# Changes to a minibinder against a bacterial DJ-1/PfpI family protein

The target was a bacterial DJ-1/PfpI family protein, or possibly one domain of it.

Target sequence: MLIQSLIYHDFTLIDLVGALQPLAMIPGAKTEFVAKVEGPISTDSGVVMVANRNFKNASQQPDVLLVPGGGKPSIDILEDKESIDFVALQGERAGWLVGVCTGPLLLAKAGLLKGYRAAAHWAVIDTLDAFGAIPVHERVVIDRNRCTGGGMTAGVDIGLTMVGQLAGKELGQMTEMILEYNPEPPFKTGHPTISDRATIEKAKQMFESIAPEDRIRSIAATE

Starting binder sequence: NRLRPLSEAEQAELAAAIDELDEKFGGLMTPRMKDIMAQSRRHLAENRPDELFSSATRLSGHMLNMDDEAAREEALARNQKIVRIAAGMGDN

Folding the sequences together gives this model.
């Protein structure tokens, strides 16, 4: 089982490792980290990861293509033709496509979500329709061989869901048990549907600065 | 979970399952799906259950995009047997 992850400077590490940790527990699972340039890749948490492949020497038939999101860098990369062309090529080859947080926007820009039901981070999910995707306001959405979900910690839910899809329900249940995946959010403000108005408004203002809807829609209109 | 090679009985069962899948659904497969089928036959012949699990799982992903819903569901069900046996979670 080959899990191929796109990584790029200042991506959100938990988008990747949240999904990867459950997937890596599949027996014989191997991981490949692909960047435009091999070597050290900064994350938005101060952790530095190593890309052990570039776009030219990446494995051609991954079982899973995993695309993490981020803040502004995940919107900036939508304008990087070389990176989007890699995602498009590998997404047509991969058995399964996984996008976490704003990662679904990279899949969408690559044309891989056109006519598919998909999710993304709550701040950007409605922009998916500009790429011909069908936004579905759920934490995890599976449509055919695409699995997309909400922000950051939803990566764990996505990864566990994918273990079930790839290797069966029983392994999914065991993986969830081993992970002790029974979260107890301390503030209950983790989504606009359950949070207070003040927290929602501040979060929306921050995301309007990081990932403006008008910018994303303008990018979707550009080939 | 697959700690040992496939038995001769497991290999024979998987070969028959792959042949039947190809016979019934090969006409609906894309060139990529046919290439994955060829990879699966090679991995089975070499007794590499981890590689067979991988190629069969990729095939499931591509099968989900088949247009004919009834053919898709039956092809997936047959392929899932191959996936489970290769992973050692088996439908033995």
């Amino acid at each position: 089982m080959l899990i191929q992850s796109l990584i790029y400077h200042d991506f959100t590490l938990i988008d990747l490792v949240g999904a990867l940790q459950p997937l890596a527990m599949i027996p014989g699972a191997k991981t490949e980290f692909v960047a435009k340039v091999e070597g050290p890749i900064s994350t938005d948490s101060g952790v530095v990861m190593v890309a052990n492949r570039n776009f030219k020497n990446a494995s051609q038939q991954p079982d899973v293509l995993l695309v993490p999101g981020g803040g502004k860098p995940s919107i900036d990369i939508l304008e990087d033709k070389e990176s989007i062309d890699f995602v498009a090529l590998q997404g047509e080859r991969a058995g399964w496509l996984v996008g976490v947080c704003t990662g679904p926007l990279l899949l969408a820009k690559a044309g891989l979500l056109k006519g598919y039901r998909a999710a993304a981070h709550w701040a950007v999910i409605d922009t998916l329709d500009a790429f011909g995707a069908i936004p579905v306001h759920e934490r995890v959405v599976i449509d055919r061989n695409r699995c997309t979900g909400g922000g950051m910690t939803a990566g764990v839910d996505i990864g566990l869901t994918m273990v079930g899809q790839l290797a069966g329900k029983e392994l999914g249940q065991m993986t969830e048990m081993i992970l002790e995946y029974n979260p107890e959010p301390p503030f209950k403000t983790g989504h606009p549907t359950i949070s207070d108005r003040a927290t929602i408004e501040k979060a929306k203002q921050m995301f309007e600065s990081i990932a403006p809807e008008d910018r994303i829609r303008s990018i979707a209109a550009t080939e | 979970n697959r700690l040992r090679p496939l038995s001769e009985a497991e290999q024979a069962e998987l070969a028959a399952a792959i042949d039947e899948l190809d016979e019934k659904f090969g006409g609906l497969m894309t060139p990529r799906m046919k290439d994955i089928m060829a990879q699966s036959r090679r991995h089975l012949a070499e007794n590499r259950p981890d590689e067979l699990f991988s190629s069969a799982t990729r095939l499931s992903g591509h099968m989900l995009n088949m247009d004919d819903e009834a053919a898709r569901e039956e092809a997936l069900a047959r392929n899932q047997k191959i996936v489970r046996i290769a992973a050692g979670m088996g439908d033995n």

All structures and binding effects described here were predicted by a model, and experiments might show something different.

## Helix 4 and the contact face of helix 3

Trial 1 made the change Ala87Leu in binder helix 4, where the alanine had no lasting contact with the target. It was predicted to be advantageous, and this design became the incumbent, the best so far and the basis for further changes. Leu87 rested against target Ala167, suggesting that the longer nonpolar side chain reached a surface that a methyl group could not.

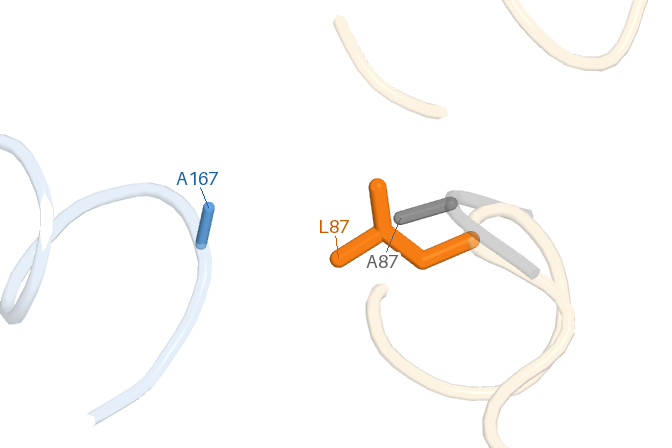
Ala87Leu beside target Ala167, with the old side chain in gray, the new one in orange and target residues in blue. These views use one predicted model apiece and draw its polar contacts as dashes; the discussion ignores those that don't recur across predictions.

Trial 2 tried Leu64Ala in helix 3, shortening a residue that lay against target Trp96, Arg144 and Asn145. The change was predicted to be tolerated, with no clear gain, so the incumbent stayed. Alanine touched the same residues, although binder Gln39 and Asn65 lost hydrogen bonds to target Gln61 and Asn145, respectively. Leucine's extra bulk apparently added little.

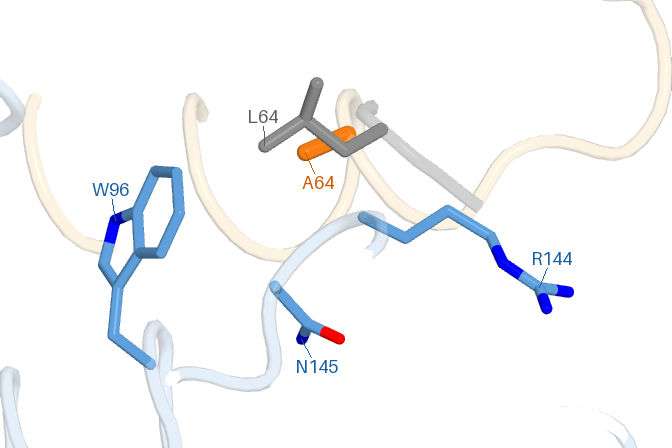
Leu64Ala with target Trp96, Arg144 and Asn145.

In trial 3, Arg58Leu replaced a helix 3 arginine that formed a salt bridge with target Asp63, hydrogen-bonded to Gln61 and touched Gly95. This was predicted to be severely damaging. Leucine met target Gln61 and Ala94, but its side chain offered neither a charge nor a hydrogen bond donor, which probably accounted for much of the cost.

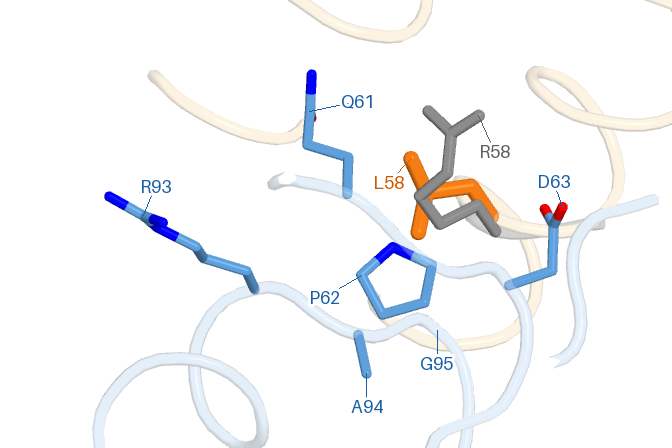
Arg58Leu with target Gln61, Asp63, Ala94 and Gly95.

Trial 4 paired Arg58Lys, at the same salt bridge, with Val83Ala, at a helix 4 residue that only grazed target Leu166. The pair was predicted to be highly damaging, and the binder could not be placed reliably on the target. Keeping a positive charge was therefore not enough in this variant. Lysine may have lacked arginine's reach and hydrogen-bonding geometry, but its effect could not be separated from that of Val83Ala.

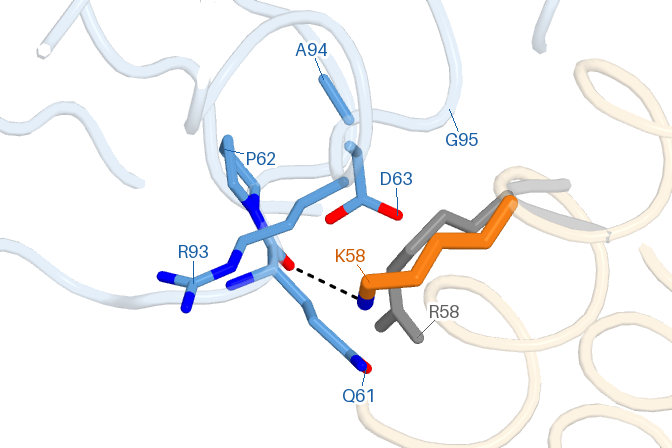
Arg58Lys with target Gln61, Asp63 and Gly95.

Trial 5 combined His43Phe, at a helix 2 position without a persistent target contact, with Leu87Ala, which removed the leucine touching target Ala167. Together they were predicted to be damaging. Neither new residue engaged the target, and binder Phe53 lost contact with target Leu166. The result fitted the benefit of leucine in trial 1, though His43Phe may also have contributed.

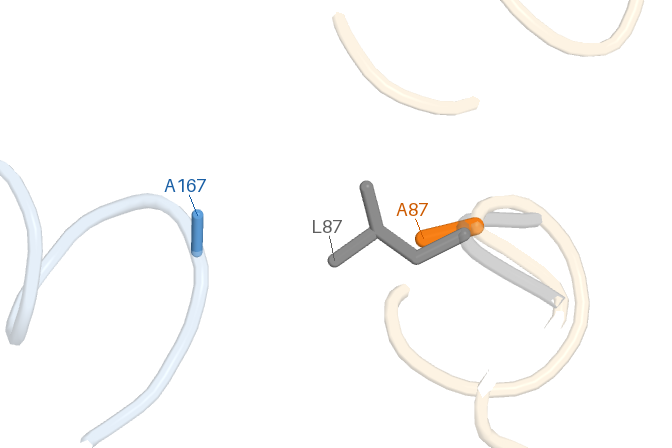
Leu87Ala beside target Ala167.

## Along helix 3

Trial 6 introduced His62Tyr, replacing a histidine that hydrogen-bonded to the backbone of target Arg93 and Ala94. The prediction was that this would be severely damaging, and no dependable bound arrangement emerged. Backbone groups have little freedom to adjust to a new partner, so the longer tyrosine plausibly missed the geometry that histidine supplied.

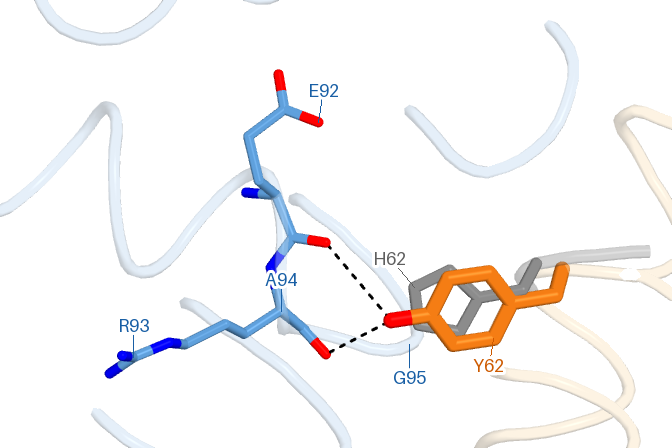
His62Tyr with target Glu92, Arg93, Ala94 and Gly95.

In trial 7, Phe53Leu removed a ring nestled among target Met1, Ile26, Leu166 and Ala167. On this incumbent, the change was predicted to be highly damaging. Leucine only brushed target Met1, Ile26 and Pro27. In this setting, the smaller side chain seemed to leave the hydrophobic patch poorly covered.

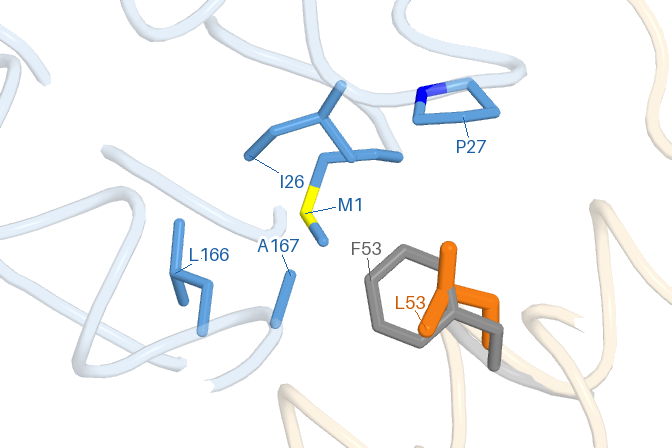
Phe53Leu with target Met1, Ile26, Pro27, Leu166 and Ala167.

Trial 8 made Leu64Tyr and Asn65Glu together. The leucine had touched target Trp96, Arg144 and Asn145, while the asparagine had hydrogen-bonded to target Tyr116 and Asn145. The pair was predicted to be tolerated, leaving the incumbent in place. Tyr64 kept the contacts with Arg144 and Asn145, Glu65 found no regular partner, and binder Ser60 gained a hydrogen bond to target Trp96. Either gains offset losses, or the asparagine's bonds mattered little.

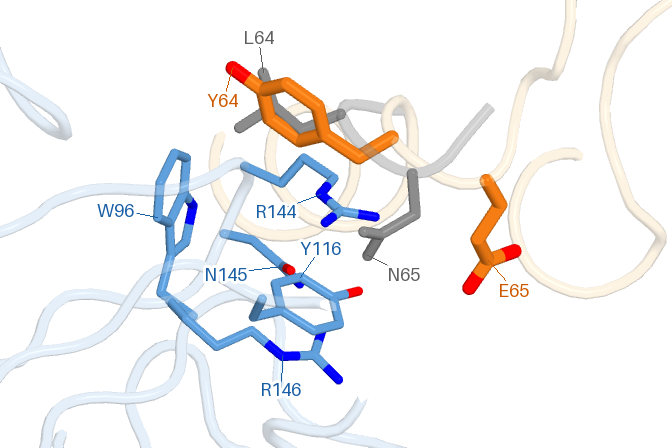
Leu64Tyr and Asn65Glu with target Trp96, Tyr116, Arg144 and Asn145.

Trial 9 tested Gly61Tyr, at a glycine whose backbone hydrogen-bonded to target Asn145. It was predicted to be severely damaging, and the modelled complex was too uncertain to interpret. Glycine lets a helix approach another surface very closely, so there was probably no room for an aromatic ring.

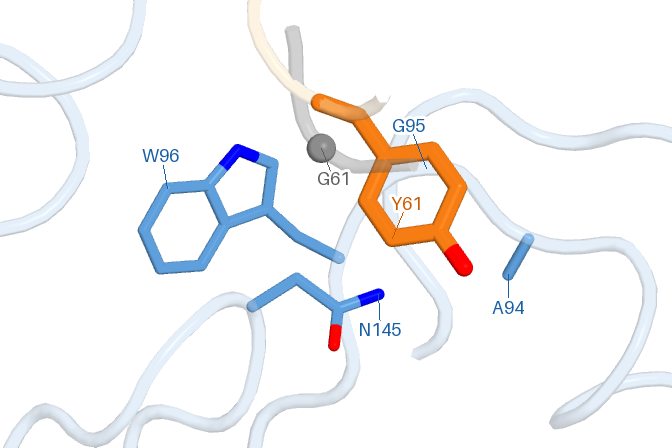
Gly61Tyr with target Ala94, Gly95, Trp96 and Asn145.

Trial 10 returned with His62Trp to the histidine that bonded to the backbone of target Arg93 and Ala94. This change was predicted to be highly damaging and gave no trustworthy placement. Tryptophan also has a ring NH that can donate a hydrogen bond, but its bulk likely kept it from occupying the same site.

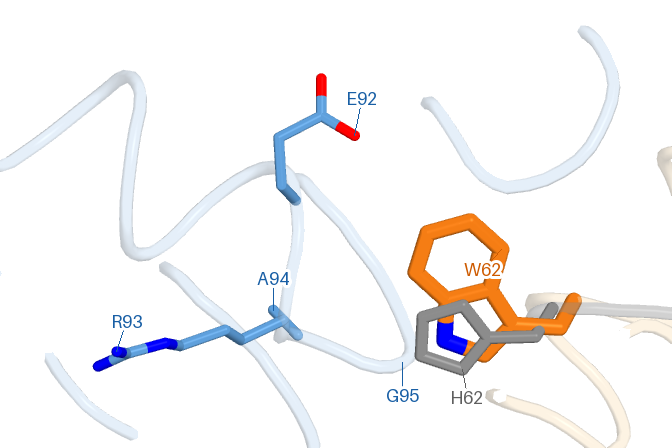
His62Trp with target Glu92, Arg93, Ala94 and Gly95.

## The binder's C-terminal loop

In trial 11, Asn92Gln lengthened the binder's terminal residue, which had no stable contact with the target. The change was predicted to be tolerated, essentially neutral, and was not kept. Glutamine likewise found no partner, as might be expected for a similar amide at the end of a chain.

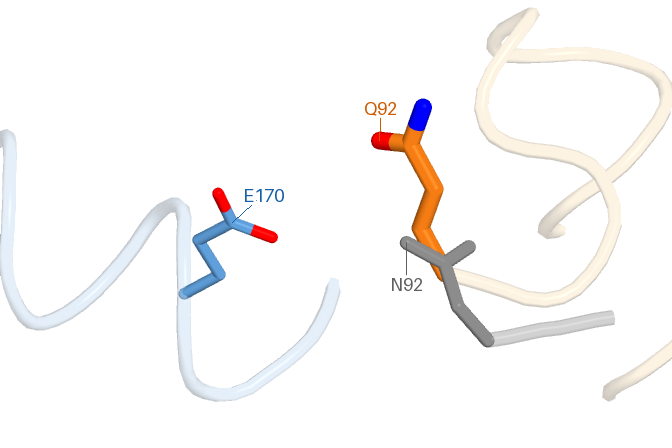
Asn92Gln with target Glu170.

## Helix 3 and neighboring helix 2

Trial 12 put His62Arg at the position that hydrogen-bonded to target Arg93 and Ala94. It was predicted to be severely damaging, and the binder's position was left unresolved. A flexible donor had now fared like the larger rings, pointing to a need for histidine's compact shape. A positive charge near target Arg93 may have added to the cost.

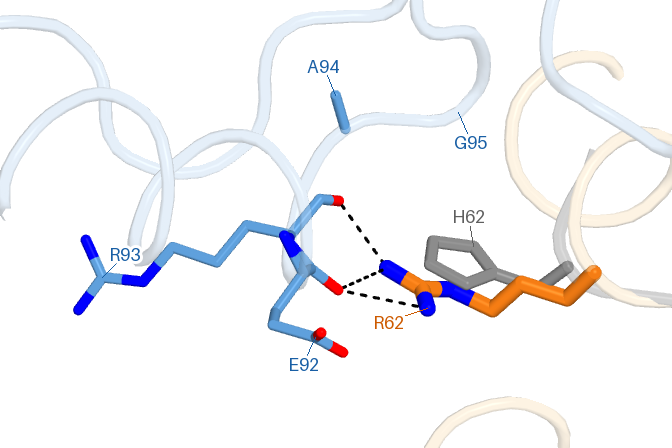
His62Arg with target Glu92, Arg93, Ala94 and Gly95.

Trial 13 combined that same His62Arg change with Thr57Ile. The threonine had lain against target Met1 and Leu166 and made a backbone hydrogen bond to Trp96. The combination was predicted to be highly damaging. Ile57 touched target Met1, Asp63 and Leu166 without that bond. Arg62 bonded to the backbone of target Glu92, while binder Arg32 lost its contacts with target Glu92 and Arg93. Since His62Arg alone was already so costly, the trial revealed little about isoleucine.

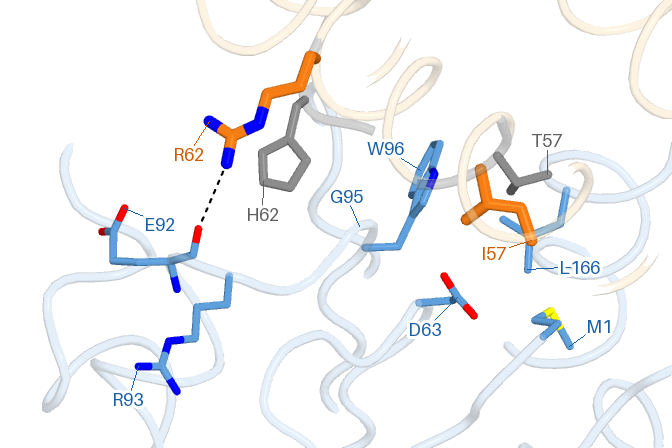
Thr57Ile and His62Arg with target Met1, Asp63, Glu92, Arg93, Trp96 and Leu166.

Trial 14 joined Met37Leu, at a helix 2 residue with no sustained target contact, to Leu64Ala, at the leucine against target Trp96, Arg144 and Asn145. The pair was predicted to be advantageous, and both changes entered the incumbent.

Ala64 kept those neighbors, and Leu37 still did not engage the target. Binder Ser60 gained a hydrogen bond to target Trp96, and binder Arg32 no longer sat close to the like charge of target Arg93, although binder Gln39 and Arg58 lost hydrogen bonds to target Gln61. Because Leu64Ala alone had been neutral, the gain seemed to require Met37Leu, alone or in combination. A shift in helix packing was one possibility, but the contacts did not establish a cause.

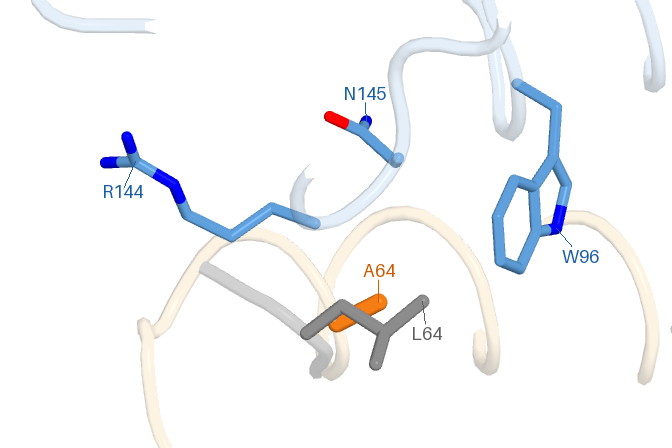
Leu64Ala with target Trp96, Arg144 and Asn145.

Trial 15 applied Phe53Leu to the new incumbent, in which the ring still touched target Met1, Ile26, Leu166 and Ala167. Here the change was predicted to be advantageous, and it was carried forward.

Leu53 retained only Met1. Elsewhere, binder Leu3 reached target Gly28 and binder His62 gained a bond to the backbone of target Ala94, while binder Ala64 lost touch with target Arg144 and Asn145. These contacts did not readily explain the reversal from trial 7. Perhaps Leu37 and Ala64 allowed the binder to settle differently around the smaller side chain. The predicted value of this change depended on the rest of the sequence.

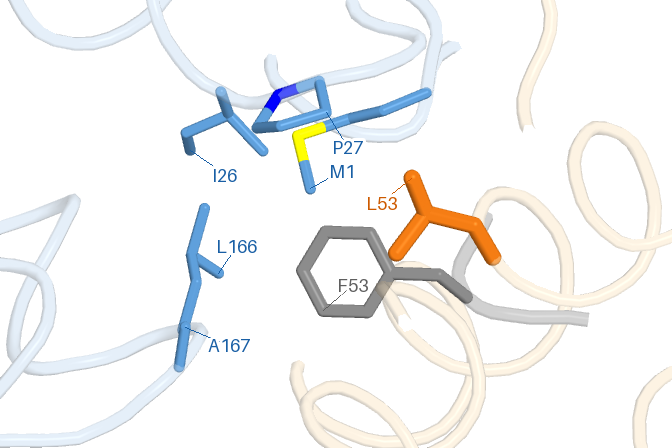
Phe53Leu with target Met1, Ile26, Pro27, Leu166 and Ala167.

## The site around target Asp63

Trial 16 made Arg58Tyr, where the arginine lay against target Gln61 and Asp63 and formed a salt bridge with the latter. This was predicted to be severely damaging. Tyrosine touched target Gln61, Arg93, Ala94 and Gly95 and bonded to the Arg93 backbone. However, the salt bridge disappeared, as did hydrogen bonds from binder Thr57, Gly61 and His62 to target Trp96, Asn145 and Arg93, respectively. The ring apparently gained its contacts at the expense of the rest of helix 3.

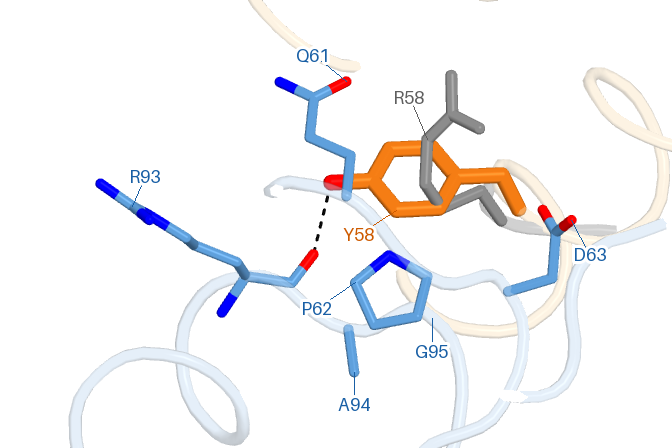
Arg58Tyr with target Gln61, Asp63, Arg93, Ala94 and Gly95.

Trial 17 tried Arg58Trp at the same partner of target Asp63. It was predicted to be damaging, and the incumbent remained. Tryptophan touched target Gln61 and Gly95 and bonded to the Arg93 backbone, while binder His62 lost its own bond there. A new hydrogen bond from binder Arg32 to target Gln61 may have softened the loss of the salt bridge.

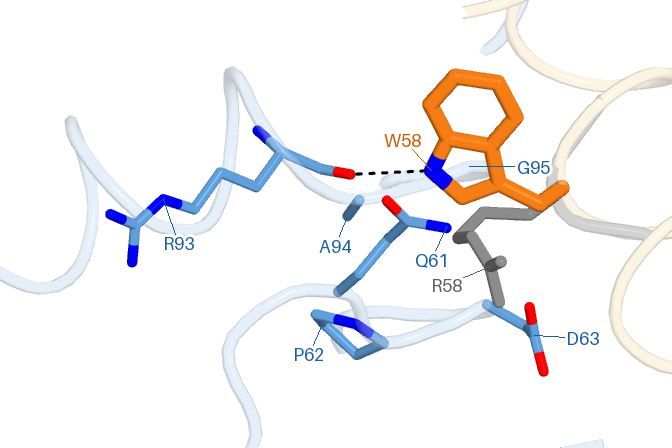
Arg58Trp with target Gln61, Asp63, Arg93 and Gly95.

## The whole interface

The best design came from trial 15 and carried Met37Leu, Phe53Leu, Leu64Ala and Ala87Leu. Together these were predicted to be highly advantageous relative to the start, and the interface was modelled with confidence.

Final binder sequence: NRLRPLSEAEQAELAAAIDELDEKFGGLMTPRMKDILAQSRRHLAENRPDELLSSATRLSGHMANMDDEAAREEALARNQKIVRIALGMGDN

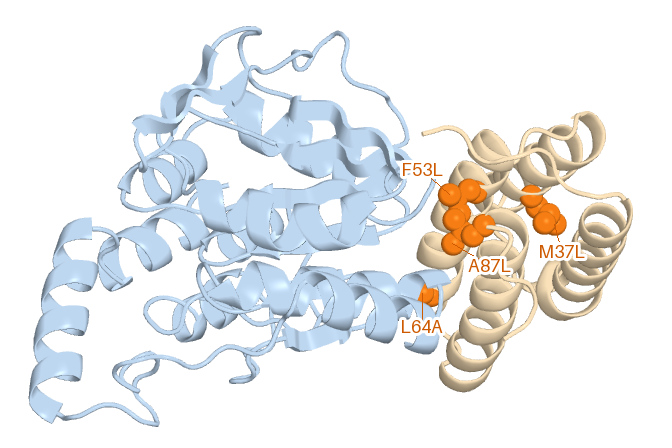
The final complex, with the target in pale blue, the binder in pale orange and side chains that differ from the start as orange spheres.

The predictions favored an interface carried by binder helix 3: arginine at 58 to pair with target Asp63, glycine at 61 for a close approach to target Asn145, and histidine at 62 to bond with the backbone of target Arg93 and Ala94. Binder Ser54, Thr57 and Ser60 added hydrogen bonds to target Asp63 or Trp96, though none was tested alone. At binder position 87, the predictions preferred leucine to alanine, and it finally rested on target Ile26 and Pro27.

Binder positions 64, 65 and 92 accepted the changes tried. Position 53 suited phenylalanine in the earlier setting, with leucine favored only once Leu37 and Ala64 were present. The predictions argued most consistently against uncharged replacements at 58, a bulky ring at 61, and side chains larger than histidine at 62.